# Designing a minibinder against the molybdopterin synthase sulfur carrier subunit

The target is the molybdopterin synthase sulfur carrier subunit from Pasteurellaceae.

Target sequence: MSVSNNTFKILYFAVFQEKANKSEEIRPLSDSLTAEMLFSNICTELGVELSQKQVRVSVNHQFTAWDTVIMPNDIVAFIPPVAGG

Starting binder, the first reference: SALAELATEIWVALLEAAITAYGKVKRAEIPGKEKILKKIEKAIKAINRVGRLFDKGKLTAMEVIELDRKILEKIKDYAFKEDVERVEKLLSQA

The predicted pose of the binder on its target:
């Protein structure tokens, strides 16, 4: 019997991968979580100072609007710019 | 610098093209689908590594651009034509 039933996956690129120290993460899904809410939470947790204007969001390998509601088993990615060192 | 800004534009466009190519192939009914998906996944990982190295100052803007060009060649047959054209247009500015 599966015990995992209400989760989603985040793929981390560039600064997000560096700050998270992992390439992906599985998280429990809260009710009515939007891409915008997730982005704000991730940036706060990881200390990433980027705005939505600088980033694109994809869900299940398709770029979407920021008000997209995250569903169970979704794969979410935030595409940041790269800045050079 | 203008070259560094171009490098980030190319990198973002290439990553976007690779992500949507994965989705396109995932939904398709084509022979060799799983092998193609692994190839695109490998490309996405390579693109991510290029971006991380650029952010750490371990690659120059021109090195990023040339690596991105090579990665595009590996996936362009599977990507949407408009995405490939966008990346190629940006590459032509280097």
């Amino acid at each position: 019997m599966s015990v995992s039933n209400n989760t989603f996956k985040i793929l981390y690129f560039a600064v997000f991968q560096e700050k998270a120290n992992k390439s992906e993460e599985i998280r429990p899904l809260s009710d009515s979580l939007t891409a915008e809410m997730l982005f704000s939470n991730i940036c706060t947790e990881l200390g990433v100072e980027l705005s939505q204007k600088q980033v694109r969001v994809s869900v299940n390998h398709q770029f979407t609007a920021w008000d997209t509601v995250i569903m169970p088993n979704d794969i979410v990615a935030f595409i940041p710019p790269v800045a050079g060192g | 610098s203008a070259l560094a800004e171009l490098a980030t534009e190319i990198w973002v466009a290439l990553l976007e093209a690779a992500i949507t190519a994965y989705g396109k192939v995932k939904r398709a009914e084509i022979p060799g689908k799983e092998k193609i998906l692994k190839k695109i996944e490998k490309a996405i990982k390579a693109i991510n590594r290029v971006g991380r190295l650029f952010d750490k100052g371990k690659l120059t803007a021109m090195e990023v651009i040339e690596l991105d060009r090579k990665i595009l060649e590996k996936i362009k047959d599977y990507a949407f034509k408009e995405d490939v054209e966008r990346v190629e247009k940006l590459l032509s500015q280097a």

Every structure here is predicted, and every binding outcome is computed rather than measured.

## Helix 2 and the target's loops

Problem: What do N48Y and K56R together do to the binder's affinity for the target?

Solution: They lower predicted affinity sharply. Binder N48 rests against target F13 and hydrogen-bonds to Q17 and the backbone of Y12 and A14, while binder K56 only grazes target G85. The variant cannot be placed reliably. Tyrosine may be too bulky for this site, though the edits are not separated.

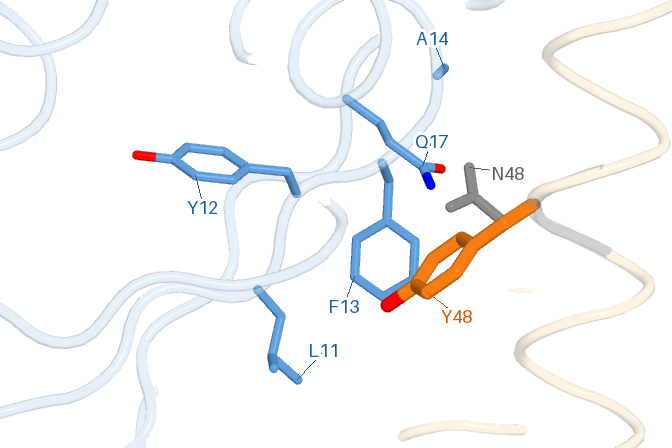
N48Y, overlaid on the reference pose, with the old side chain gray, the new one orange and target Y12, F13, A14 and Q17 blue. In every panel, a dashed line is a polar contact in that particular model; the text goes by what most predictions agree on, which may be fewer bonds.

Problem: Does the F54L design hold on to the target more tightly?

Solution: Seemingly not; its predicted grip loosens. Binder F54 lies along V82, A83 and G84 in the target's tail and shares a backbone hydrogen bond with G85. Leucine reaches only V82 and A83, and binder D55 loses its bond to target G84. The smaller side chain probably supports less of the tail.

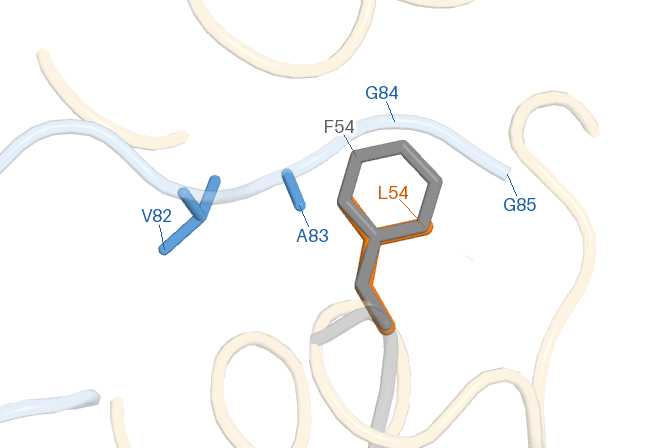
F54L beside target V82, A83, G84 and G85.

## Helix 1 near target R56, H61 and F63

Problem: Relative to the reference, is the E16I design a tighter or a looser binder?

Solution: Much looser, by prediction. Binder E16 forms a salt bridge with target R56 and leans on F63. With isoleucine, no dependable binding arrangement emerges, plausibly because a hydrocarbon side chain cannot pair with the arginine's charge.

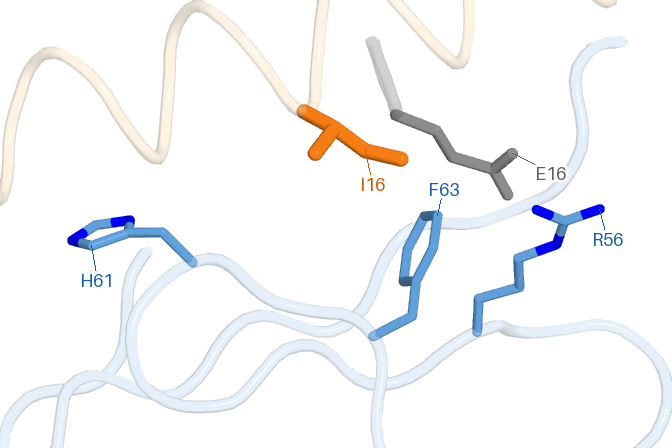
E16I beside target R56, H61 and F63.

Problem: Is the design with I19L, R27K and E29K worse at binding than the reference?

Solution: Yes, it is predicted to be far worse. Binder I19 contacts target H61, F63 and I79, whereas leucine meets F13 and I79. At binder position 27, lysine only brushes the target Q62 that arginine lay against, and loop position 29 makes no lasting contact either way. Binder E16 also loses its packing against target R56, and binder D55 its bond to target G84. Isoleucine's branching may fit better, but no single edit can be blamed.

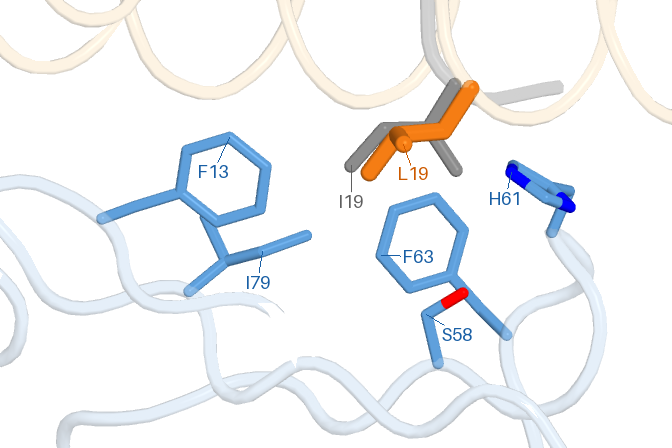
I19L among target F13, H61, F63 and I79.

Problem: Would a design with I19T, G23Q and D55Y bind more weakly than the reference, or more strongly?

Solution: Much more weakly, the prediction suggests. The edits make binder I19 polar, enlarge binder G23 beside target H61, and remove the binder aspartate that bonds to the backbone of target A83 and G84. Without a trustworthy model of the new complex, the cause stays open.

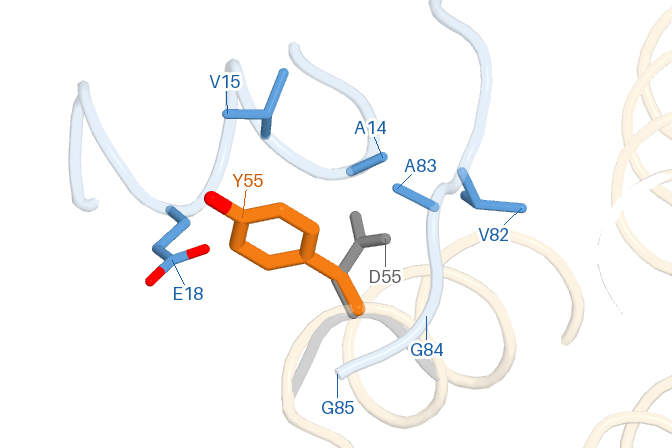
D55Y, overlaid on the reference pose, near target A14, V15, E18 and V82 to G85.

Problem: What impact do I19T, Y22H and R52F have on binding strength?

Solution: Computed binding strength falls steeply. In the reference, binder I19 and Y22 both touch target H61, and binder R52 touches target Q17. The variant's placement is uncertain. Both designs containing I19T fare badly, which suggests a need for a hydrophobic side chain there, although neither isolates it. The starting binder remains the reference.

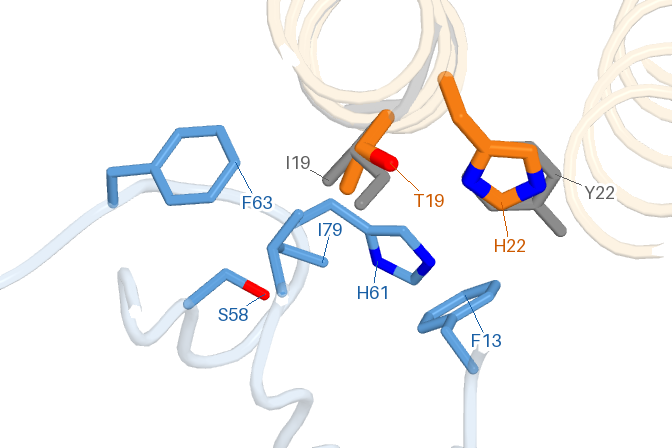
I19T and Y22H, overlaid on the reference pose, near target F13, H61, F63 and I79.

## Binder positions 54 and 55

Problem: What do F54M and D55I do to the binder's affinity?

Solution: They raise predicted affinity, and this design becomes the reference. Methionine keeps only target V82 from phenylalanine's contacts. Isoleucine gives up aspartate's hydrogen bonds to the tail and nestles against target A14, V15 and V82, a nonpolar patch that likely suits it better. Elsewhere, binder R52 gains a salt bridge with target E18, binder K56 meets that same glutamate, and binder T8 bonds to the backbone of target A83.

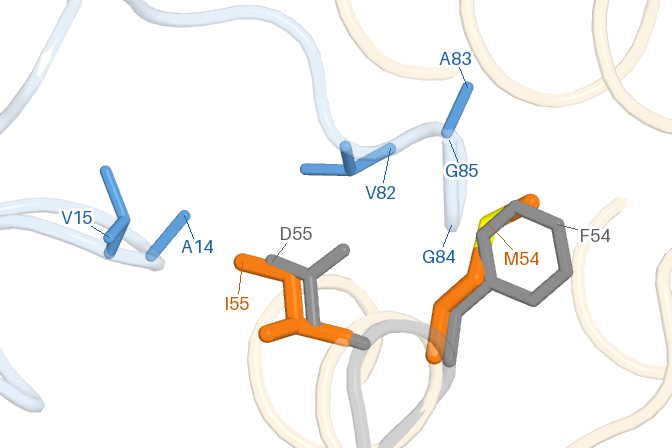
F54M and D55I beside target A14, V15 and V82 to G85.

Problem: Does the M54F design hold on to the target more tightly?

Solution: Seemingly yes; its modelled grip tightens, and the edit is kept. Phenylalanine extends contact from target V82 to A83 and G84, and binder I19 gains target F13, although binder T8 and N48 lose their bonds to target A83 and Y12, respectively. The broad ring appears to cover the tail better than methionine or leucine. This reference differs from the start only by D55I, which isolates that edit as a predicted gain.

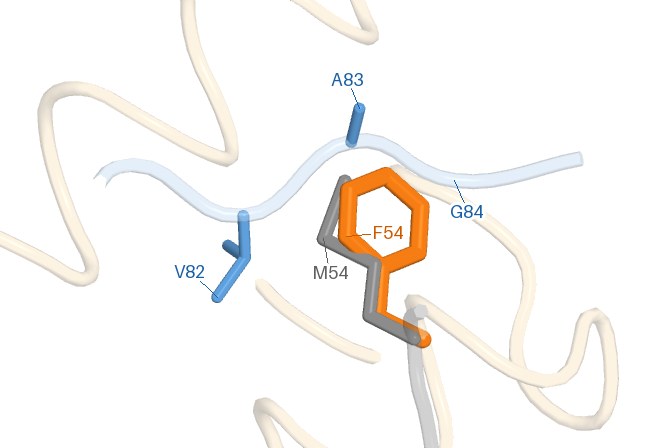
M54F beside target V82, A83 and G84.

Problem: Relative to the reference, is the design with K26E and I55D a tighter or a looser binder?

Solution: It is predicted to be far looser. Binder position 55 trades its packing against target A14, V15 and V82 for a negative charge near target E18, and binder R52 loses its salt bridge there. Binder N48 regains its bond to target Y12. Repulsion and lost packing are plausible causes, though binder E26, which newly skims target N60 and H61, may contribute.

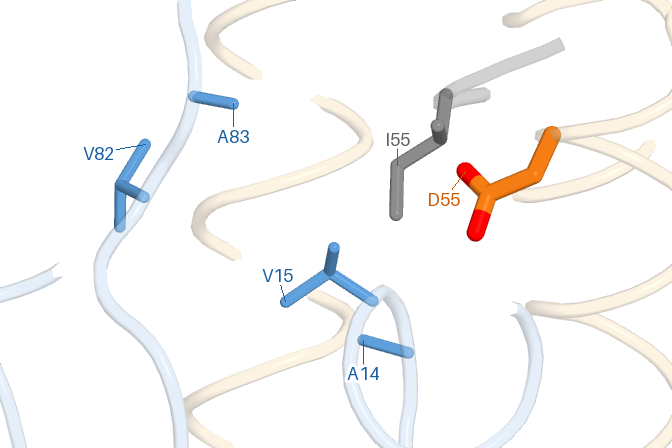
I55D beside target A14, V15, V82 and A83.

## Binder positions 23, 8 and 48

Problem: Is the G23N design worse at binding than the reference?

Solution: Yes, its computed binding is much worse. Glycine scarcely reaches target H61, while asparagine presses against it. However, binder I19 loses target F13 and binder R27 loses target Q62. The added side chain may nudge the helix away from its other partners.

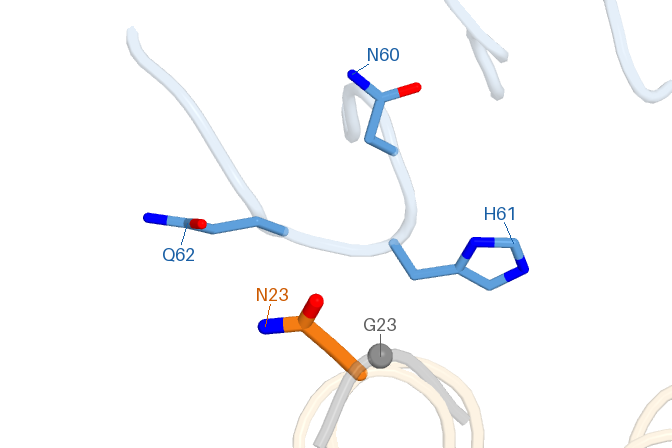
G23N beside target N60, H61 and Q62.

Problem: Would the T8N design bind more weakly than the reference, or more strongly?

Solution: Probably neither; the predictions are roughly equal. Like threonine, asparagine contacts target V82 and hydrogen-bonds to its backbone. It also reaches target P81, and binder N48 recovers its bond to target Y12, but these additions bring no clear benefit. The reference stays.

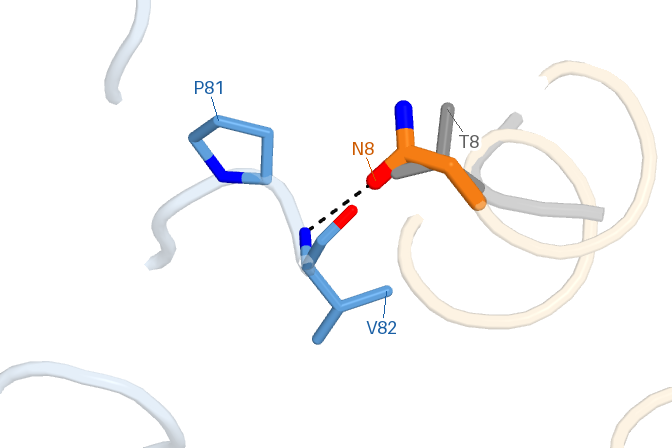
T8N beside target P81 and V82.

Problem: What impact does N48D have on binding strength?

Solution: Predicted binding strength is essentially unaffected, so the reference is unchanged. Aspartate loses the hydrogen bond to target Q17 but keeps the F13 contact and the bond to the A14 backbone. Its similar size and ability to accept hydrogen bonds probably let it stand in for asparagine.

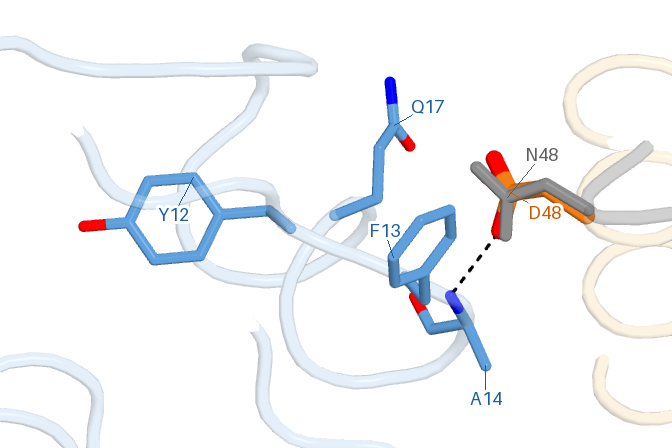
N48D beside target Y12, F13, A14 and Q17.

Problem: What do T8N, N48D and D68N together do to affinity?

Solution: They raise computed affinity, and all three enter the reference. Binder N8 again adds target P81, and binder D48 again lets go of target Q17. Binder position 68, on helix 3, has no persistent target contact before or after. The first two edits are neutral alone and D68N is never tested alone, so the gain could come from it or from the combination. The contacts do not explain it.

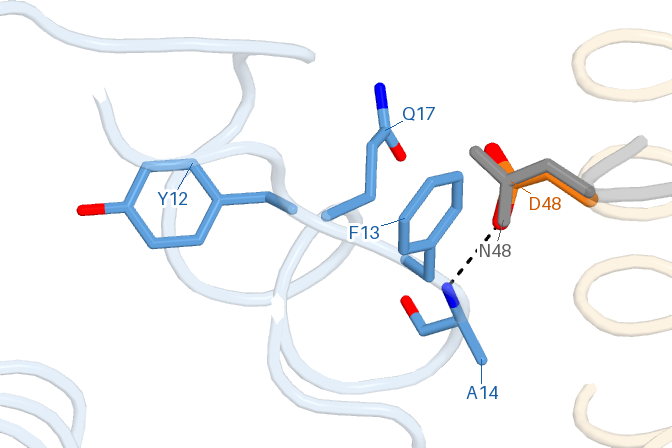
N48D with target Y12, F13, A14 and Q17.

Problem: Does the D48Y design hold on to the target more tightly?

Solution: Seemingly not; its predicted grip loosens greatly. Aspartate fits against target F13 and bonds to the A14 backbone, whereas the tyrosine variant finds no convincing position. This single edit echoes the earlier design containing N48Y and suggests that the site lacks room for a large ring.

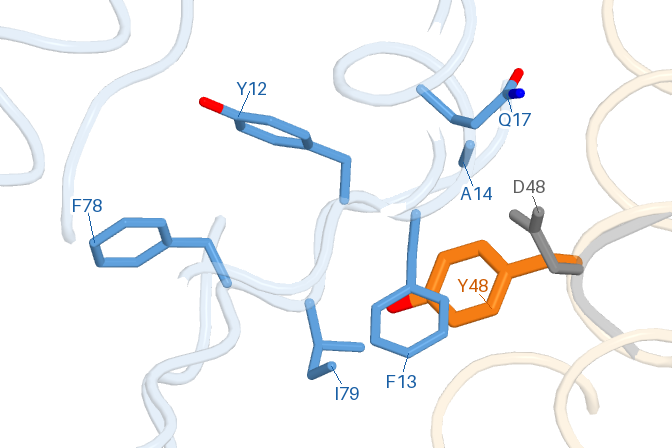
D48Y, overlaid on the reference pose, near target Y12, F13, A14, Q17 and I79.

## Across helices 1 and 2

Problem: Relative to the reference, is the V12F design a tighter or a looser binder?

Solution: Looser, as modelled. Binder V12 makes only glancing contact with target I79, P80 and P81. Phenylalanine lies against all of them and target R56, and binder W11 gains target I79. The added contacts do not account for the decline, though the ring may crowd this surface.

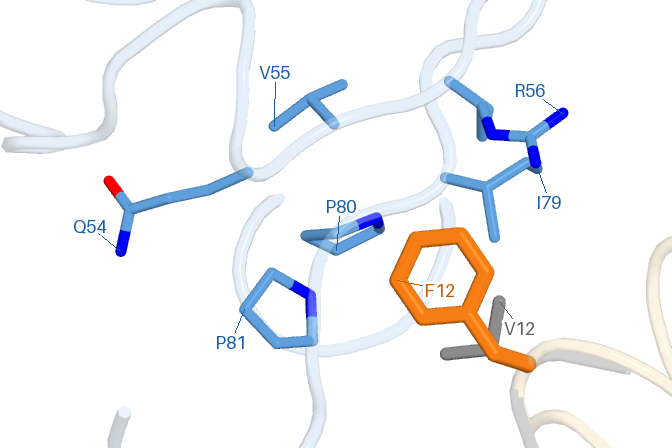
V12F beside target R56, I79, P80 and P81.

Problem: Is the design with I44Y, G51I and F54V worse at binding than the reference?

Solution: Yes, far worse in the prediction. Binder Y44 keeps target F13 and adds L11 and a hydrogen bond to H61. Binder position 51 goes from grazing target V82 to resting on A14. But binder V54 no longer holds target V82 and A83, binder N8 loses target P81, and binder R52 loses packing against target A14 and E18. Removing the ring probably hurts, as with F54L, though the two enlarged residues may share the blame.

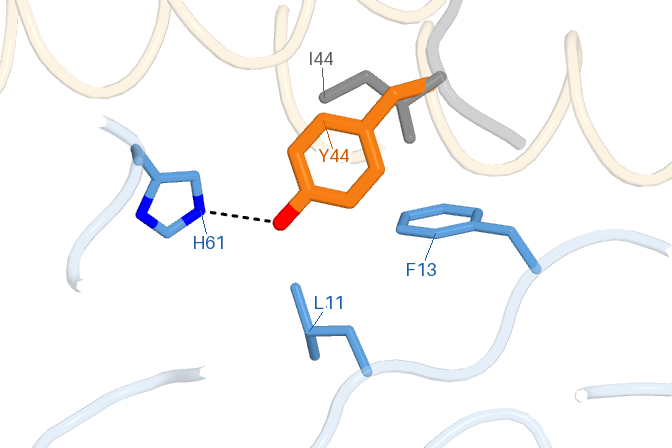
I44Y beside target L11, F13 and H61.

Problem: Would the N8L design bind more weakly than the reference, or more strongly?

Solution: It is expected to bind much more weakly. Leucine still touches target V82 but loses P81 and the hydrogen bond to the V82 backbone. Binder W11 also slips off V82, and binder R52 loses packing against target A14 and E18. Threonine and asparagine both make that hydrogen bond, so it likely helps position the tail.

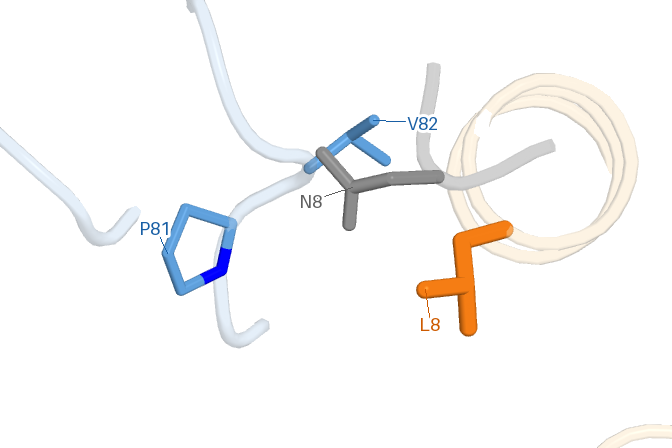
N8L beside target P81 and V82.

Problem: What impact do E16R, I19V and K56M have on binding strength?

Solution: Predicted binding strength drops greatly. Binder R16 still meets target F63, but puts a positive charge beside target R56 in place of a salt bridge. Binder V19 retains target H61 while losing F13, F63 and I79. Target E18 loses its salt bridges to binder positions 52 and 56. Each change could plausibly hurt, and their shares are unknown.

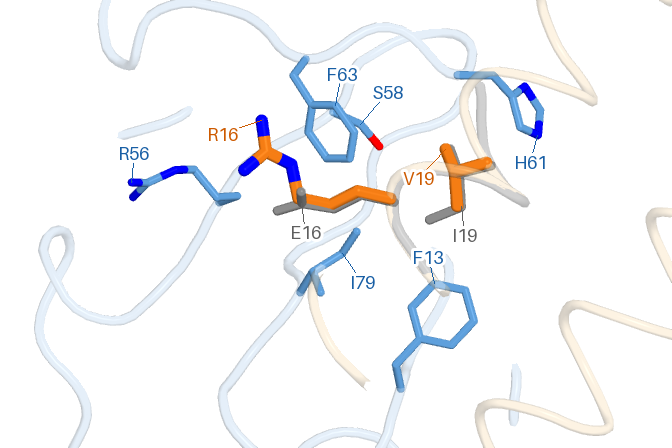
E16R and I19V among target F13, R56, H61, F63 and I79.

## The whole interface

The best design carries T8N, N48D, D55I and D68N. It is predicted to bind far better than the start, with a confidently modelled interface.

Final sequence: SALAELANEIWVALLEAAITAYGKVKRAEIPGKEKILKKIEKAIKAIDRVGRLFIKGKLTAMEVIELNRKILEKIKDYAFKEDVERVEKLLSQA

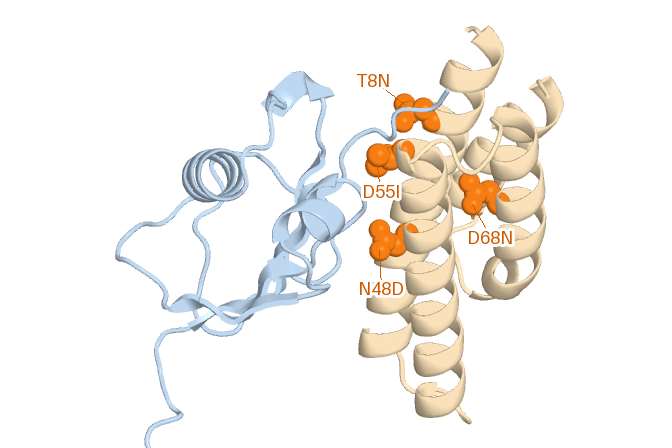
The final complex, with the target pale blue, the binder pale orange and the side chains changed from the start as orange spheres.

The predictions favor a hydrophobic centre, with binder L15, I19 and I44 covering target F13, and I19 also reaching H61, F63 and I79. Along the target's tail, they favor a binder with phenylalanine at 54, a small hydrogen-bonding threonine or asparagine at 8, and isoleucine at 55, which joins W11 in spanning target A14 and V82.

Around these, the predictions favor complementary charges: binder E16 opposite target R56, and binder R52 and K56 opposite target E18. Binder position 48 suits asparagine or aspartate, either of which can bond to the target's A14 backbone.

On the binder, they argue against tyrosine at 48, phenylalanine at 12, asparagine in place of G23, smaller side chains at 54 and nonpolar replacements at 8 or 16. Less directly, since these come only in combined edits, they also disfavor replacing I19 or placing like charges beside target R56 or E18.